How does an antibody hold a surface that is mostly acid and offers little to bury? This site, on a Corynebacterium transporter, posed that problem: a helical face rich in carboxylates, a small hydrophobic patch and the edge of a strand. Carboxylates give up their water reluctantly, so a binder that covers them must supply well-placed hydrogen bonds or positive charge.

The target sequence was: MTKTYRISGPKDDVAVDSLKDELSLVDGTHEVDVDLEAGHLTVVGFTFADEDIVQAAKNAGYVIEI

The starting antibody Fv was: VH: QVQLQQSGAELARPGASVKLSCKASGYTFTRFAIQWLKQRPGQGLEWIGAISLNSGRTKFTQKFKDKATLTADKSSTTAYMQLSSLASEDSAVYYCARFRWQLRGIDYWGQGTTLTVSS VL: QAVVTQESALTTSPGETVTLTCRSSTGAITTSDYANWVQEKPDHLFTGLIGGTSIRLPGVPARFSGSLIGDKAALIITGAQTEDEAIYFCALDANPRWVFGGGTKLTVL

Backbone model:
């Protein structure tokens, strides 16, 4: 399963690492790619829920736009 | 210096619970998840799960989902693992460790906490 | 579920190059498995050596390197030293996360 989200938030390396760390803890996630210049988040995994991705991003100070 | 300082050895009876701690120090942010691992002779290392010190979000191997509870205290930069309904197979050395996303690497490990479950 | 297999023991001498390997039961190891290598010395002293297949972690001596060789992940110790006598674990980033091998005991005579 691969999903792409629109995302905005801090661009510094510390913040991006925190985002990736939170997303990696969502059940079913395996790979996370963040391109903040393009405003894209790509998540690869087995099965994961959009609401869990949104909450994990929020925990790291990011906004997922639907 | 990055350090993961774990709590001391535990002796417990079957059916009891125990709470292990892992204090992180020597880095300026609580941005890394703390990993928990179990080591038994003949079974090697098993990944139990991880917790974010920032949000408290957790992830577990299915085997440990009902055995372990992970918590964290952000202000003291301490992670905790509670093991419930202890049995002889829970006797092991338990480690906490740090994962670094940019290196995709598990770099620093605690010294381990030995748990002995005996009747 | 993946099973990660390593040599149980290897013997080398100071100054020699030794290669430790890691196999997955699910197929060839690729860079998407993000193989890690971890060293265990006496008294449960664990140290991360390699992350993401080939990235030497900070503070790790240059004699340690990681790569893929055929279908396996490899830890290569170029010019082994007596203090390298230890147990070495391979870990793969699999479902749900880290799966560890049984460890290789390296003896340096």

Numbering runs sequentially along each chain, without an antibody numbering scheme. Every structure and binding outcome here was computed, and none was measured. Each variant was built on the baseline, the best design up to that point, and compared with it.

At the start, the heavy chain faced the target's helix at Asp17, Asp21, Glu22 and Leu25, while the light chain lay near the target's His30 and Glu31.

Grafting heavy-chain Arg104 to Gly onto the starting design improved its predicted grip. The arginine's salt bridge to target Glu31 disappeared, as did light-chain Tyr34's contacts there. However, heavy-chain Trp101 left target Val32, settled against Asp17 and hydrogen-bonded to Asp21, while heavy-chain Gln102 reached target Asp13. Removing a long side chain may have let this loop, CDR-H3, sit better on the helix. This variant became the baseline.

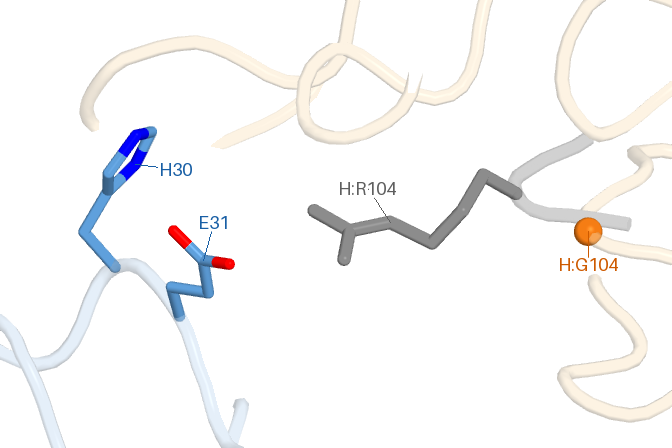
Heavy-chain Arg104 to Gly near target His30 and Glu31, with the old side chain gray, the new one orange and target residues blue. These views use one predicted model apiece and draw its polar contacts as dashes; only those that persist from model to model count as bonds in the text.

Heavy-chain Trp101 to Arg made predicted binding much weaker. The indole had rested against target Asp17 and Lys20 while donating a hydrogen bond to Asp21. No reliable bound arrangement emerged with arginine, so its contacts could not be read, and the baseline stood.

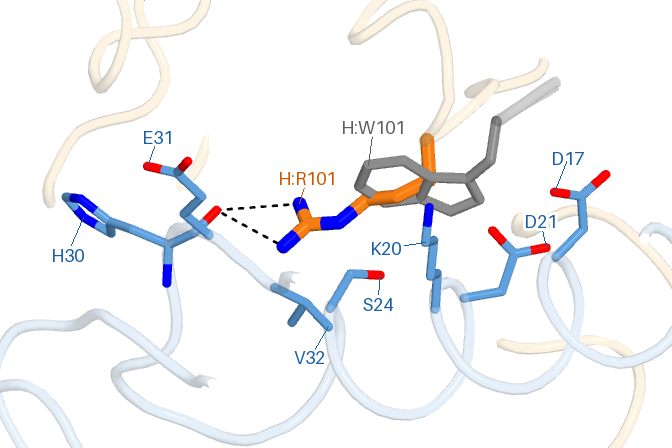
Heavy-chain Trp101 to Arg among target Asp17, Lys20, Asp21 and Ser24.

With heavy-chain Phe29 to Arg, heavy-chain Arg31 to Ser and light-chain Asn95 to Arg, the modelled complex seemed more tightly bound. Position 29 had no stable target contact either way, and Ser31 only grazed target Ser18, which the arginine had leaned on. Light-chain 95 moved from target Phe46 to His30, and light-chain Ser32 lost a hydrogen bond to Glu31. Extra positive charge may have suited the acidic surface, but the contacts gave no clear explanation. All three swaps were kept.

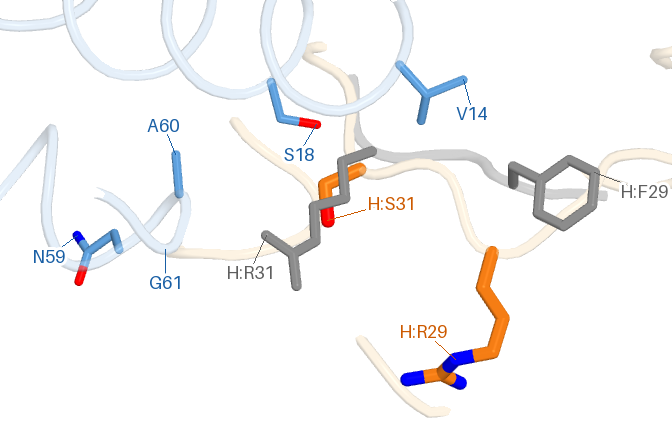
Heavy-chain Arg31 to Ser and Phe29 to Arg near target Val14, Ser18 and Asn59.

Combining heavy-chain Ala50 to Ser, heavy-chain Ser52 to Pro and light-chain Arg95 to Ser was predicted to be a strongly affinity-reducing change. The complex could not be modelled with confidence. Ala50 had brushed target Leu25, Arg95 had met His30, and Ser52 had hydrogen-bonded to Glu22. Proline cannot donate that bond, which made it a plausible culprit. The set was dropped.

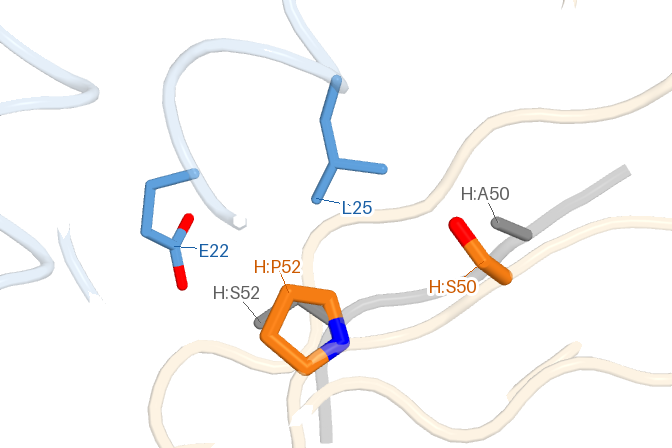
Heavy-chain Ser52 to Pro and Ala50 to Ser beside target Glu22 and Leu25.

For this binder, heavy-chain Lys59 to Asn with light-chain Ser32 to Asn and Arg95 to Lys greatly hindered predicted binding. The light-chain contacts hardly changed. Lys59, however, had hydrogen-bonded to the backbone of target Ser24 and Thr29, whereas asparagine kept only the contact with Leu25. It was probably too short to reach those carbonyls. None of these swaps was retained.

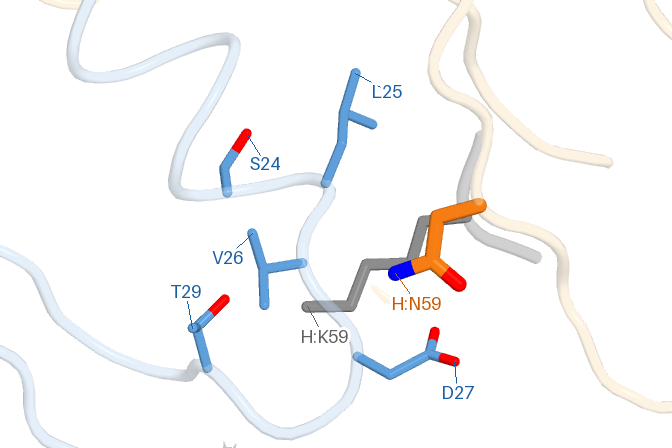
Heavy-chain Lys59 to Asn near target Ser24, Leu25 and Thr29.

Introducing heavy-chain Ser31 to Asn, Ser52 to Glu and Arg100 to Asn sharply loosened the predicted grip, and no dependable placement was found. Ser31 had been marginal, but Ser52 had bonded to target Glu22 and Arg100 had formed a salt bridge with Asp17. Putting acid beside acid while removing a positive partner probably worked against the variant, which was discarded.

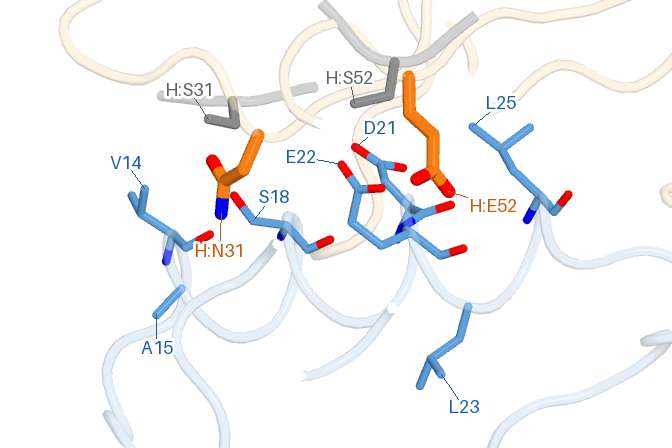
Heavy-chain Ser52 to Glu and Ser31 to Asn, overlaid on the earlier design's pose, near target Ser18, Asp21 and Glu22.

Heavy-chain Ile51 to Ala, Ser55 to Asn and Arg57 to Lys made computed binding far weaker, leaving the binder's position uncertain. In the baseline, Ile51 had skimmed target Leu25, Ser55 had bonded to Glu22 and touched Asn59, and Arg57 had covered Leu25 and Val26. These swaps may together have disturbed their loop, CDR-H2, and were set aside.

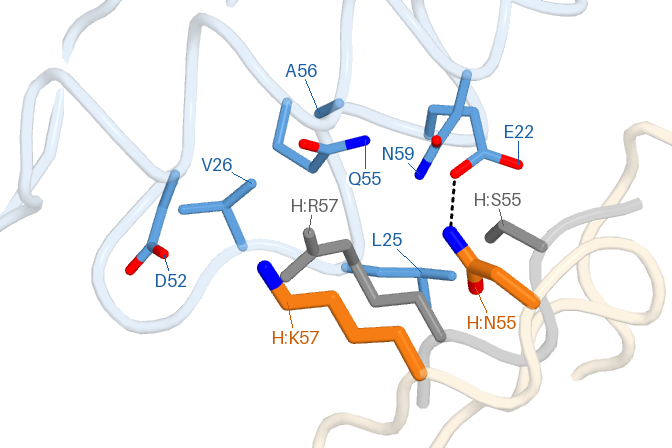
Heavy-chain Arg57 to Lys and Ser55 to Asn near target Glu22, Leu25, Val26 and Asn59.

With heavy-chain Ser31 to Arg, Trp101 to Phe and Gln102 to Ser, the modelled complex seemed much more loosely bound. Arg31 gained hydrogen bonds to the backbone of target Asn59 and Ala60, and Ser102 kept the bonds to Asp17 while losing contact with Asp13. Phe101 still lay on the helix but, lacking the indole NH, could not bond to target Asp21. That was a likely cost, though it was not isolated. The baseline stayed.

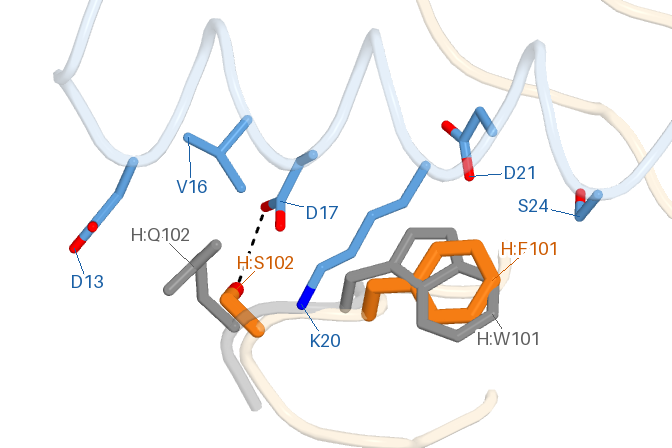
Heavy-chain Trp101 to Phe and Gln102 to Ser beside target Asp13, Asp17, Lys20 and Asp21.

Heavy-chain Ser31 to Gly, Ile51 to Met and Ser55 to Val together amounted to a large predicted reduction in affinity. Gly31 gained a backbone hydrogen bond to target Ser18, and position 51 stayed peripheral. Val55 still touched target Asn59 but had no hydroxyl for Glu22, perhaps leaving that carboxylate short of partners. Heavy-chain Trp101 and Gln102 also lost their packing against target Asp17. The variant was not kept.

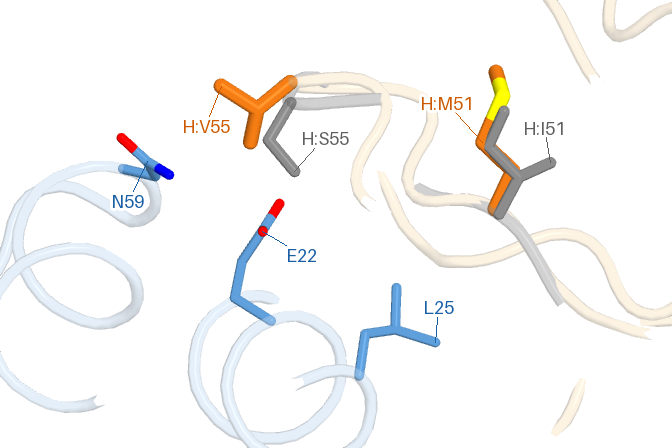
Heavy-chain Ser55 to Val and Ile51 to Met near target Glu22, Leu25 and Asn59.

Heavy-chain Lys59 to Phe, Trp101 to Gln and Gln102 to Arg severely hindered predicted binding, and no trustworthy complex resulted. The original residues had bonded to the target's Ser24 and Thr29 backbone, Asp21 and Asp17, respectively. With so much altered at once, blame could not be apportioned, and the baseline held.

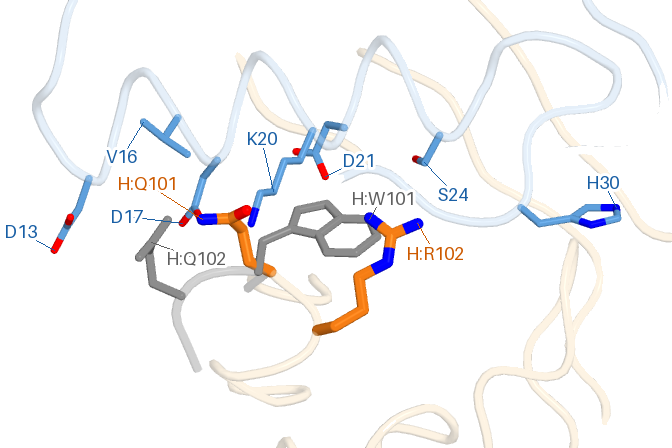
Heavy-chain Trp101 to Gln and Gln102 to Arg, overlaid on the earlier design's pose, near target Asp13, Asp17 and Asp21.

Grafting heavy-chain Ala33 to Leu, Ser52 to Tyr and Arg57 to Lys onto the baseline greatly loosened its predicted grip. The binding arrangement was again unresolved. Arg57 had lain over target Leu25 and Val26, while little Ala33 and Ser52 had hydrogen-bonded to Asp21 and Glu22, the alanine through its backbone. Bulkier residues may have prevented that close approach. These swaps were abandoned.

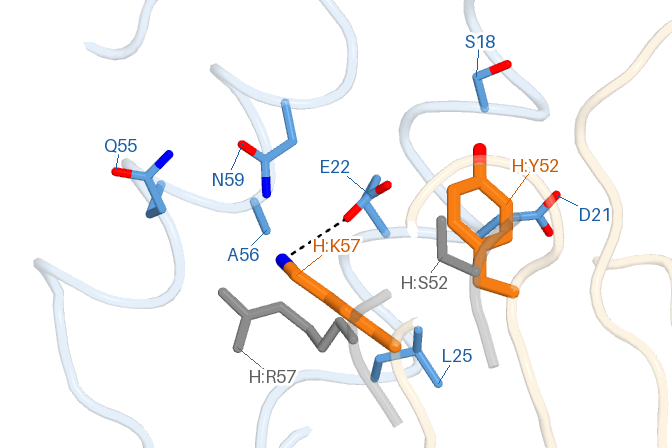
Heavy-chain Arg57 to Lys and Ser52 to Tyr near target Asp21, Glu22 and Leu25.

Heavy-chain Ser31 to Pro, heavy-chain Arg57 to Gln and light-chain Pro96 to Asn made predicted binding stronger. Pro31 remained marginal, and Gln57 kept target Leu25 while losing Val26. Where light-chain Pro96 had made no lasting contact, asparagine nestled against target Ser24 and His30 and hydrogen-bonded to Thr29, including its backbone. Heavy-chain Asn54 also gained a bond to target Glu22. The new polar contacts plausibly explained the gain, and all three swaps entered the baseline.

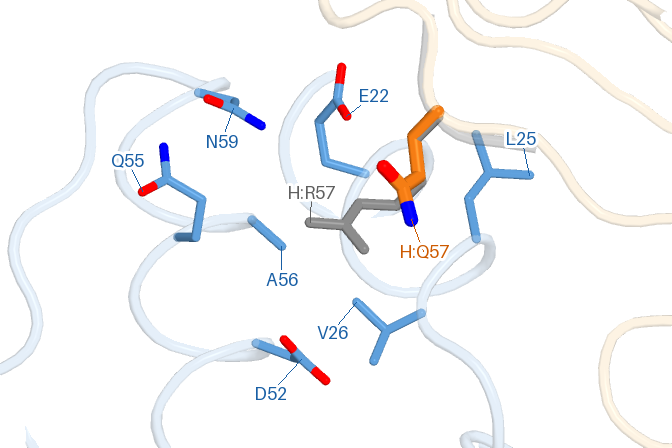
Heavy-chain Arg57 to Gln near target Glu22, Leu25 and Val26.

With heavy-chain Trp101 to Arg on this baseline, the modelled complex seemed far more loosely bound. Arginine formed a salt bridge with target Asp21 and hydrogen bonds to Ser24 and Asp17, but no longer lay snugly against the latter two. Charge pairing apparently could not replace a broad, rigid ring, so tryptophan stayed.

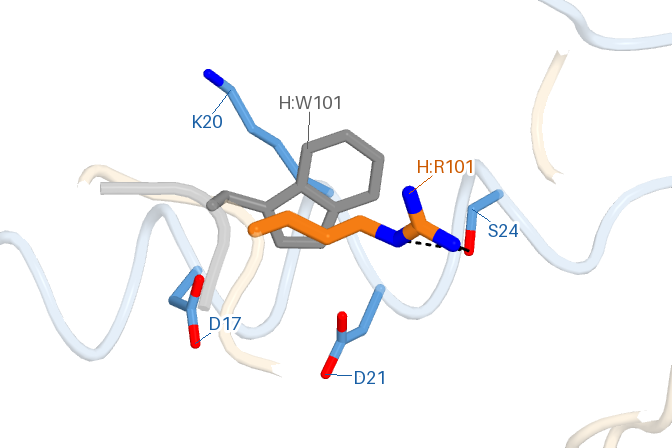
Heavy-chain Trp101 to Arg beside target Asp17, Lys20, Asp21 and Ser24.

Heavy-chain Ala33 to Leu alone was predicted to be an affinity-reducing change. Leucine reached target Leu25 but lost the backbone bond to Asp21. A few contacts appeared elsewhere, yet heavy-chain Asn54 lost its bond to target Glu22, heavy-chain Lys59 its bond to Ser24, and heavy-chain Arg29 a salt bridge it had acquired with Asp12. The extra bulk seemed to shift the interface, and alanine was retained.

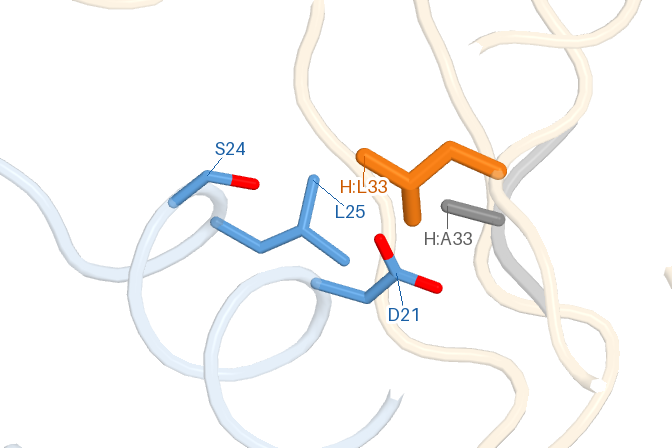
Heavy-chain Ala33 to Leu beside target Asp21, Ser24 and Leu25.

For this binder, heavy-chain Thr30 to Arg, Ala33 to Tyr and Gln102 to Leu greatly hindered predicted binding, with no credible docked structure. Thr30 had rested on target Ser18. Tyrosine probably crowded the approach to Asp21, and leucine could not offer glutamine's side-chain hydrogen bond to Asp17. The baseline was unchanged.

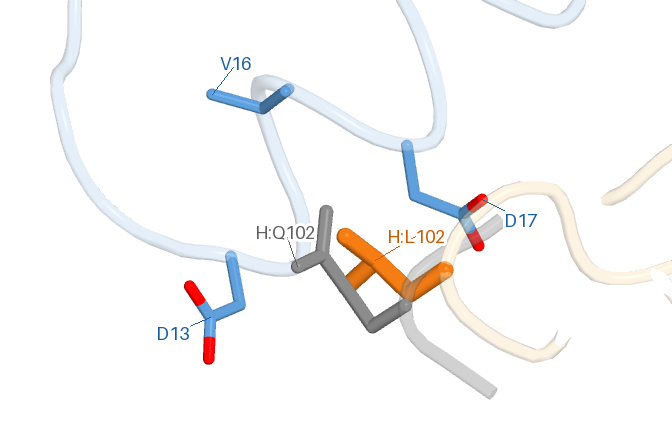
Heavy-chain Gln102 to Leu near target Asp13, Val16 and Asp17.

Adding heavy-chain Pro31 to Arg, heavy-chain Gln102 to Ser and light-chain Asp33 to Asn improved the predicted grip. Whereas proline had only grazed target Ser18, Arg31 lay against Ala15 and Ser18 and bonded to the Ala60 backbone. Ser102 preserved the hydrogen bonds to target Asp17, though heavy-chain Arg29 lost its bridge to Asp12. Light-chain 33 made no steady contact, but removing its charge may have eased repulsion. All three were carried forward. Arg31 and Ser102 had earlier accompanied Phe101, so this result cast further suspicion on the phenylalanine.

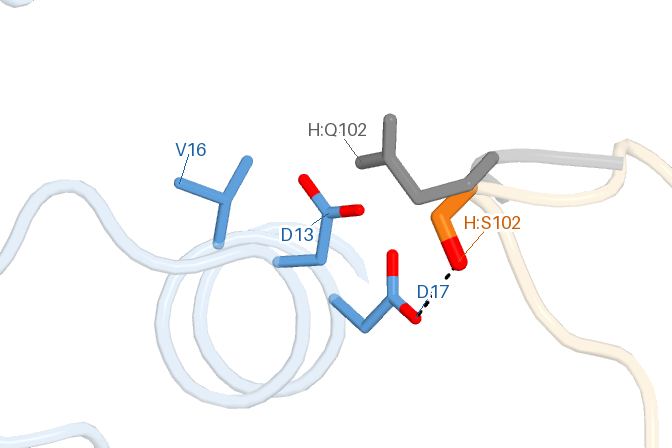
Heavy-chain Gln102 to Ser near target Asp13, Val16 and Asp17.

Heavy-chain Ala33 to Leu, on the updated baseline, made predicted binding weaker. Leucine again reached target Leu25, and this time the backbone bond to Asp21 survived. Instead, heavy-chain Arg100 lost its salt bridge to target Asp17, and heavy-chain Ser102 left Asp13. Bulk that displaced other contacts would fit both results for this swap. Alanine stayed.

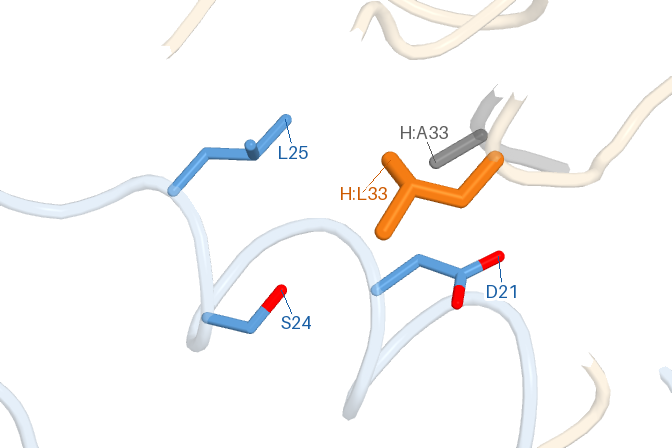
Heavy-chain Ala33 to Leu near target Asp21, Ser24 and Leu25.

With heavy-chain Trp101 to Arg in the same background, the modelled complex seemed much more loosely bound. Arginine paired with target Asp21 and bonded to Ser24, but covered less of the helix than the indole had. Heavy-chain Arg100 lost its bridge to target Asp17, and Ser102 its contact with Asp13. Shape again appeared to matter more than charge, and the swap was rejected.

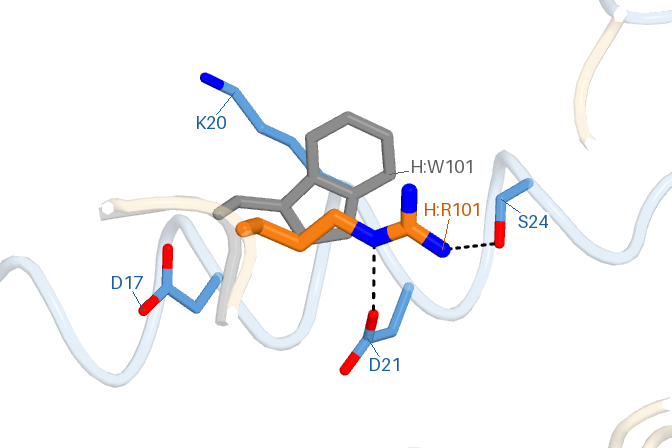
Heavy-chain Trp101 to Arg among target Asp17, Lys20, Asp21 and Ser24.

The best design overall had a confidently modelled interface and far better predicted binding than the start. It carried heavy-chain Arg29, Gln57, Ser102 and Gly104 and light-chain Asn33, Arg95 and Asn96, with heavy-chain 31 restored to arginine.

Its sequence was: VH: QVQLQQSGAELARPGASVKLSCKASGYTRTRFAIQWLKQRPGQGLEWIGAISLNSGQTKFTQKFKDKATLTADKSSTTAYMQLSSLASEDSAVYYCARFRWSLGGIDYWGQGTTLTVSS VL: QAVVTQESALTTSPGETVTLTCRSSTGAITTSNYANWVQEKPDHLFTGLIGGTSIRLPGVPARFSGSLIGDKAALIITGAQTEDEAIYFCALDARNRWVFGGGTKLTVL

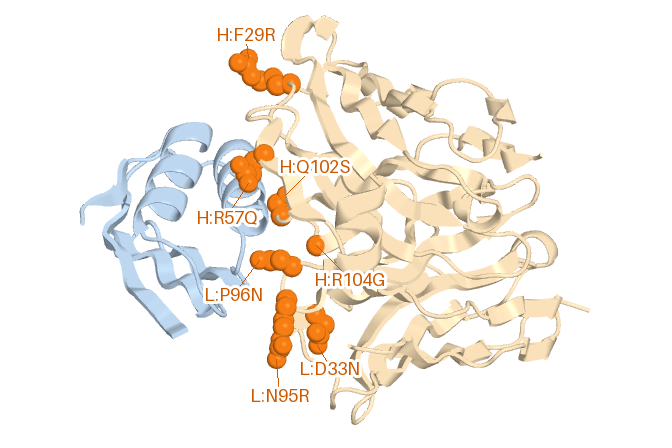
The whole final complex, with the target pale blue, the binder pale orange and side chains that differ from the start as orange spheres.

For this target, the predictions favored a close fit to the acidic helix, with well-placed hydrogen-bond donors. The clearest preferences, from single swaps, were all in the heavy chain: tryptophan at 101 to cover the helix and bond to target Asp21, a small alanine at 33 beside that same aspartate, and glycine over arginine at 104.

Other preferences were less certain because they came from combined swaps. In the heavy chain, the models favored Ser52, Asn54 and Ser55 around target Glu22, Arg100 and a polar residue at 102 for Asp17, and the long Lys59 and Arg31 to reach target backbone carbonyls. In the light chain, they favored Asn96 beside target Thr29 and Arg95 against His30. They argued against bulk at heavy-chain 33 or 52, stripping donors from around target Glu22, and trading the tryptophan for a positive charge merely because the target was acidic.